A binder to this site on a globin has to cover a broad patch of aromatic and methionine side chains while also satisfying the charged groups and exposed backbone around it.

Target sequence: MNQFNIASSNIYDKLGGEAFFYKLVDKFYDFIESDELLRPMYPEDLEPGKSHLAKFLIQFWGGPKQYSEERGHPRLRSRHMQFPIGDKERNIWVSHMISALKSMDINQGELKTLQNYFEKTATMMINK

Starting nanobody (VHH): QVQLQESGGGLVQAGGSLRLSCAASGSTSVFHMMDWDRQAPGKQRELVATIFFDGNTRYADSVKGRFTISRDNAKNTVYLQMNSLKPEDTAVYYCNALDLNFPNGGISYWGQGTQVTVSS

All structures and outcomes here are computed predictions, and none has been tested by experiment. Residues are numbered sequentially along each chain, not by an antibody scheme. Mutations are always in the binder, and each variant is compared with the parent sequence, the best design up to that point.

The first variant combines F52S in CDR2 with F102M in CDR3. F52 rests on target F56, Q59 and F60, and F102 lies among target L38, Y42, I85, W93 and M125. Computed binding goes down, and no reliable pose emerges. Methionine remains hydrophobic, so the loss of nonpolar surface with serine is the likelier cause.

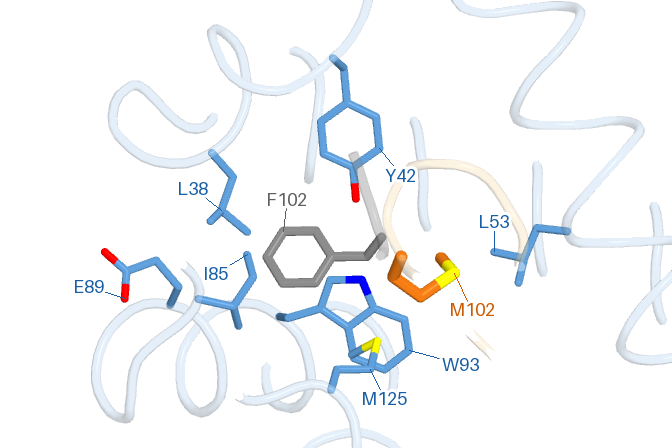
F102M, with the old side chain in gray, the new one in orange, and target residues including Y42, I85 and W93 in blue. Throughout, dashed lines are the polar contacts of just the one model drawn; the text counts only contacts that most of the models share.

N56F and Y59V alter CDR2, where N56 grazes target N5 and F60, and Y59 grazes target K65. This variant is predicted to bind much more weakly. Its placement is uncertain, and such faint original contacts do not explain the drop, although position 56 may lack room for a bulky hydrophobe.

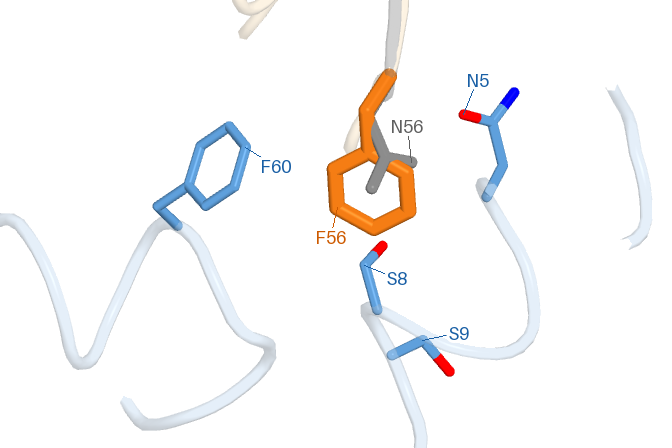
N56F near target N5, S8, S9 and F60, with the variant laid onto the parent's pose.

H32D changes a CDR1 residue lying against target M124, and D99N a CDR3 residue that just reaches target Q82. Computed binding falls sharply. No dependable pose is available, but a carboxylate beside a nonpolar patch would plausibly be costly to desolvate.

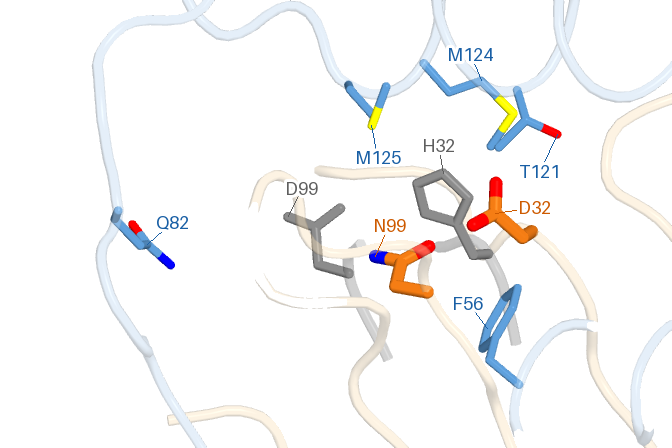
H32D and D99N with target F56, Q82, T121, M124 and M125.

In CDR3, D99M replaces that same aspartate, while P103L replaces a proline resting on target M41, Y42 and F83. Computed binding goes up, and both mutations enter the parent sequence. The pose shifts: M99 makes a backbone hydrogen bond to target Y67, and L103 covers target M41 and Y42. Binder H32 gains target F56 and T121, and binder M33 moves from target F56 and Y67 to F60. The benefit may come from this reseating, which cannot be assigned to either mutation alone.

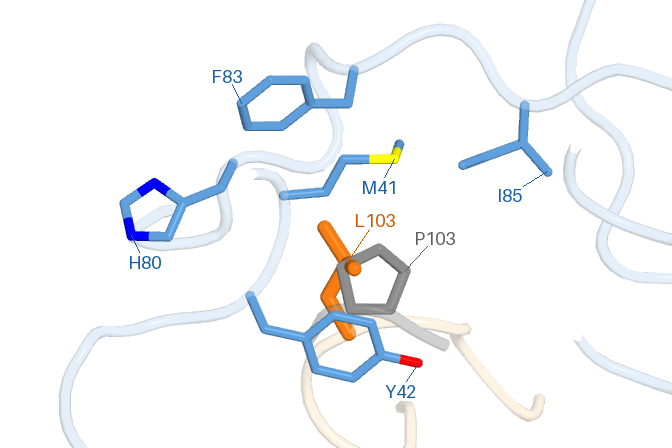
P103L with target M41, Y42, H80, F83 and I85.

The next variant carries F31V, G106I and I107L. F31 in CDR1 brushes target M124. In CDR3, G106 makes backbone hydrogen bonds to target Y67 and R71, while I107 makes one to Y67 and leans on target P74. Predicted binding is far weaker, with no trustworthy pose. A large, branched side chain in place of glycine may distort the loop.

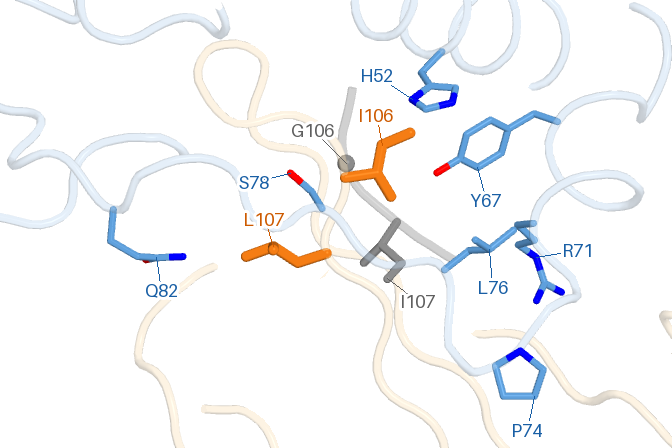
G106I and I107L with target H52, Y67, R71 and P74.

I107L is then paired with S108W, which replaces a serine that touches target Y67 and R71 and shares a main-chain hydrogen bond with R71. Computed binding drops steeply. W108 still touches both residues, but the pose moves, L107 has no lasting contact, and binder H32 leaves target F56 and T121. Changing this end of CDR3 appears to undo part of the earlier reseating.

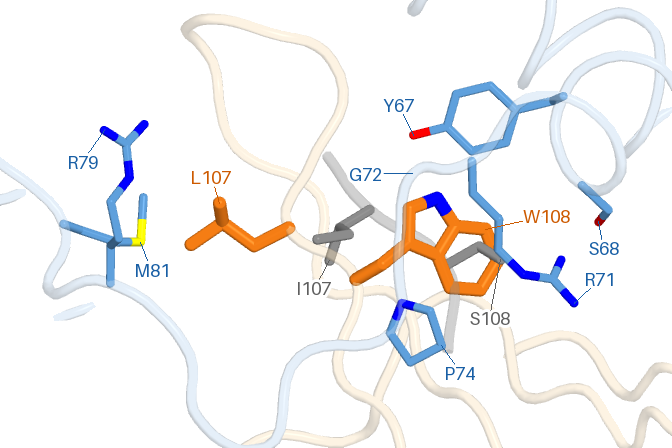
S108W and I107L with target Y67, R71 and P74.

N96T and I107H change both flanks of CDR3, where N96 hydrogen-bonds to target K65 and S68, and I107 meets target Y67 and P74. The variant is expected to bind far more weakly. In a shifted pose, T96 has no stable partner, H107 only skims target S78, H80 and M81, and binder D35 and D37 lose their salt bridges to target K65. Disruption of this polar network probably contributes.

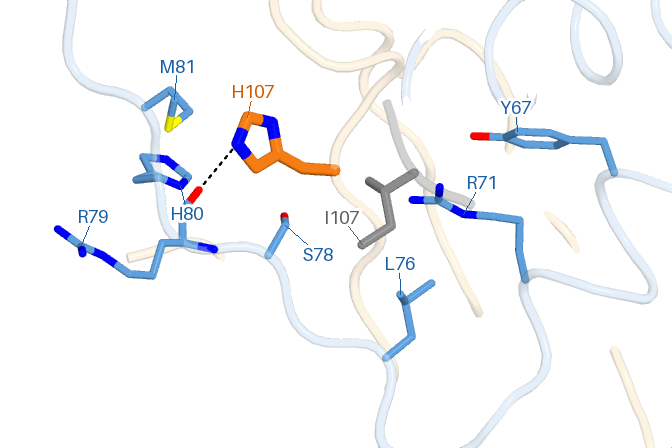
I107H with target Y67, S78, H80 and M81.

T57R alters a CDR2 residue with no consistent contact, and L100V shortens a CDR3 leucine that touches target L53, F56 and M125. Computed binding goes down. R57 scarcely reaches target A7, while V100 keeps target F56 but trades L53 and M125 for M124. Valine may be too short to fill the leucine's space.

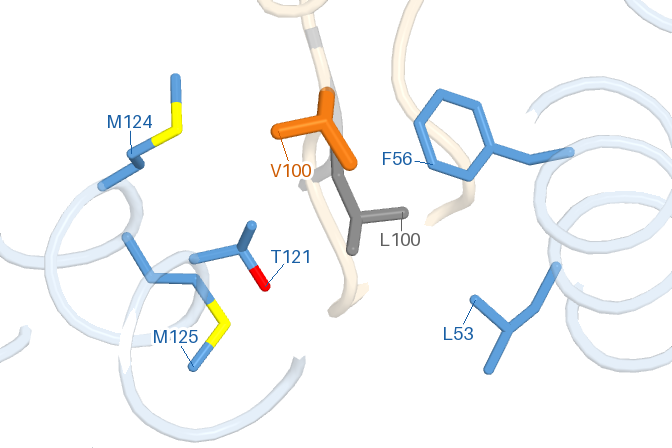
L100V with target L53, F56, M124 and M125.

H32Q, F53S and N56L come together. H32 contacts target F56, T121 and M124; F53 in CDR2 spans target F60, Y117, K120 and M124; and N56 hydrogen-bonds to target Y117. A large fall in computed binding follows. Q32 keeps only glancing contacts, S53 has no steady ones, and L56 rests on target N5. Removing two rings likely leaves the hydrophobic patch poorly covered.

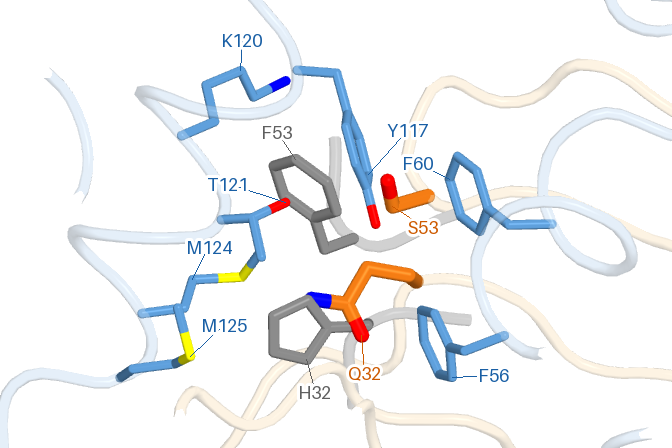
H32Q and F53S with target F56, F60, Y117 and M124.

R58F, G106A and S108L all affect hydrogen-bonding positions. R58 in CDR2 bonds to the backbone of target Q59 and F60, G106 to target Y67 and R71, and S108 to target R71. The modelled binding is much weaker, and the pose is unresolved. Phenylalanine cannot donate arginine's hydrogen bonds, a plausible cause that this variant does not isolate.

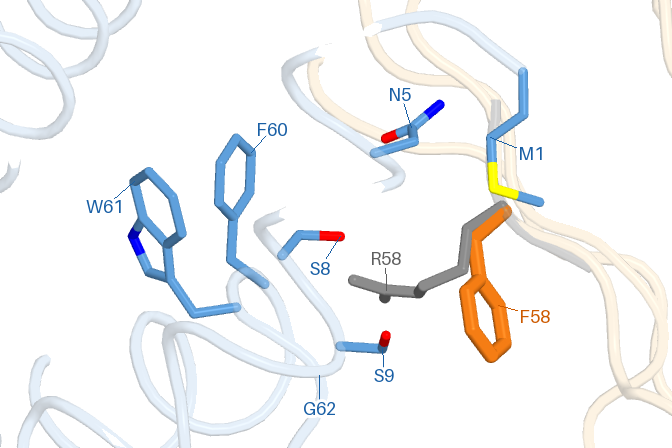
R58F near target N5, F60, W61 and G62, with the variant laid onto the parent's pose.

F52L and S108N replace a ring that now touches target F60 and the serine beside target Y67 and R71. Computed binding is essentially unchanged, so the parent sequence stays. L52 retains target F60, and N108 hydrogen-bonds to the backbone of target S68. This suggests that an aliphatic side chain can do the work of the ring at position 52.

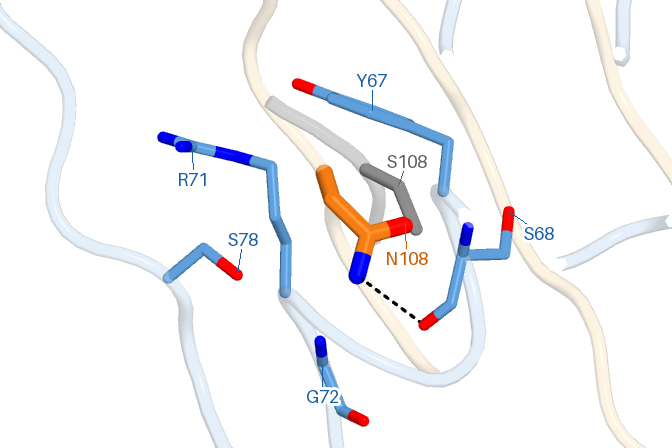
S108N with target Y67, S68 and R71.

S108N next accompanies F102T and L103I. F102 sits among target I85, E89, W93 and M125, with a backbone hydrogen bond to target Y42, and L103 covers target M41 and Y42. Computed binding goes down greatly. The pose changes: T102 retains only target M125, I103 loses steady contact, and N108 hydrogen-bonds to target Y67. Short, β-branched residues probably fit this pocket poorly.

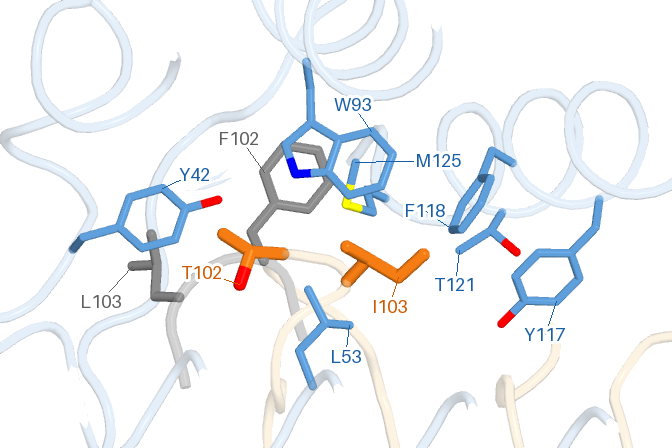
F102T and L103I with target Y42, W93 and M125.

F31L, F52L and F53E remove three phenylalanines. The first brushes target M124, the second touches target F60, and the third spans target F60, Y117, K120 and M124. Much weaker binding is predicted. L31 has no lasting contact, L52 hardly reaches F60, and E53 forms a salt bridge with target K120. The ion pair seems a poor substitute for broad aromatic packing.

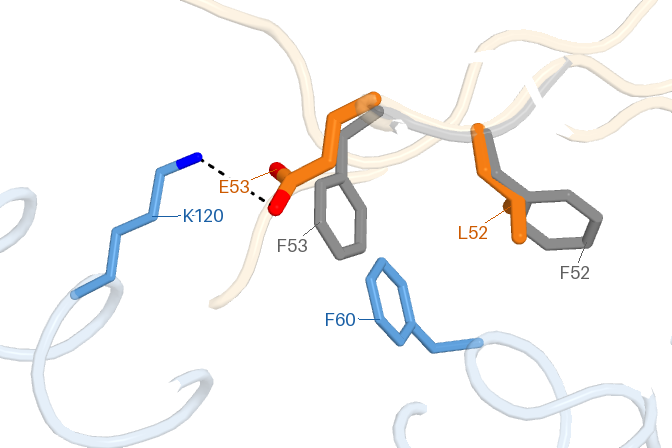
F53E and F52L with target F60 and K120, with the parent binder laid onto the variant's pose.

N56S, N101D and F102M change the asparagine bonded to target Y117, a residue at the edge of target M125, and the ring in the pocket beside target W93. The variant is predicted to bind more tightly and becomes the parent sequence. S56 touches target N5 and A7 and hydrogen-bonds to the A7 backbone, while binder F52 and F53 gain target A7 and I6, respectively. D101 and M102 keep their predecessors' contacts. Closer engagement of the target's N-terminal segment may explain the gain, though the three effects are not separable.

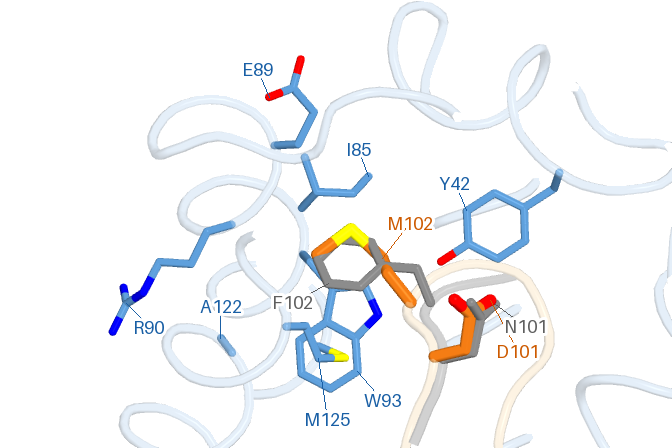
F102M and N101D with target Y42, I85, E89, W93 and M125.

On this background, F52L is combined with G106A. F52 now contacts target I6, A7 and F60, while G106 lies just within reach of target H52, L53 and F56. Computed binding rises, and both mutations are kept. L52 preserves the ring's contacts, and A106 settles against target H52 and F56. The added methyl may fill a small gap, although both mutations also occur in earlier variants that bring no gain, so context probably matters.

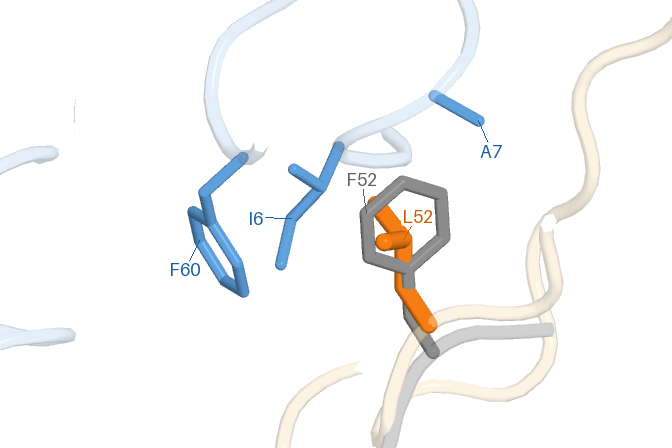
F52L with target I6, A7 and F60.

The best design carries F52L, N56S, D99M, N101D, F102M, P103L and G106A. It has a confidently modelled interface and is predicted to bind far more tightly than the starting nanobody.

Final sequence: QVQLQESGGGLVQAGGSLRLSCAASGSTSVFHMMDWDRQAPGKQRELVATILFDGSTRYADSVKGRFTISRDNAKNTVYLQMNSLKPEDTAVYYCNALMLDMLNGAISYWGQGTQVTVSS

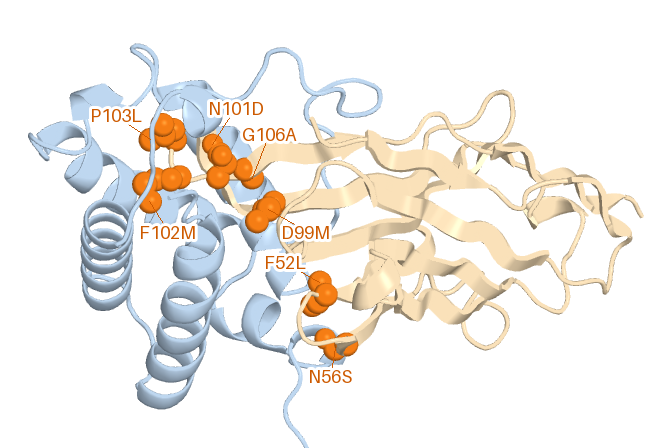
The final complex, with the target in pale blue, the binder in pale orange, and side chains that differ from the start as orange spheres.

The predictions favor a binder with continuous nonpolar cover. Binder H32, M33, F53, L98 and L100 share the patch around target F56, F60, M124 and M125, supported by leucine or phenylalanine at binder position 52. In CDR3, they favor a long hydrophobe such as methionine at 102 beside target W93, leucine at 103 against target M41 and Y42, and a small residue at 106. Polar anchors border this core: binder S56 and R58 bond to target backbone, and binder D35, D37 and N96 hold target K65.

Because every variant carries several mutations, the cautions are inferences. The predictions disfavor small polar or acidic replacements for the binder rings at 32 and 53, short side chains at 52, 100 and 102, bulky hydrophobes at 56, 106 and 108, and replacement of R58, N96 or I107.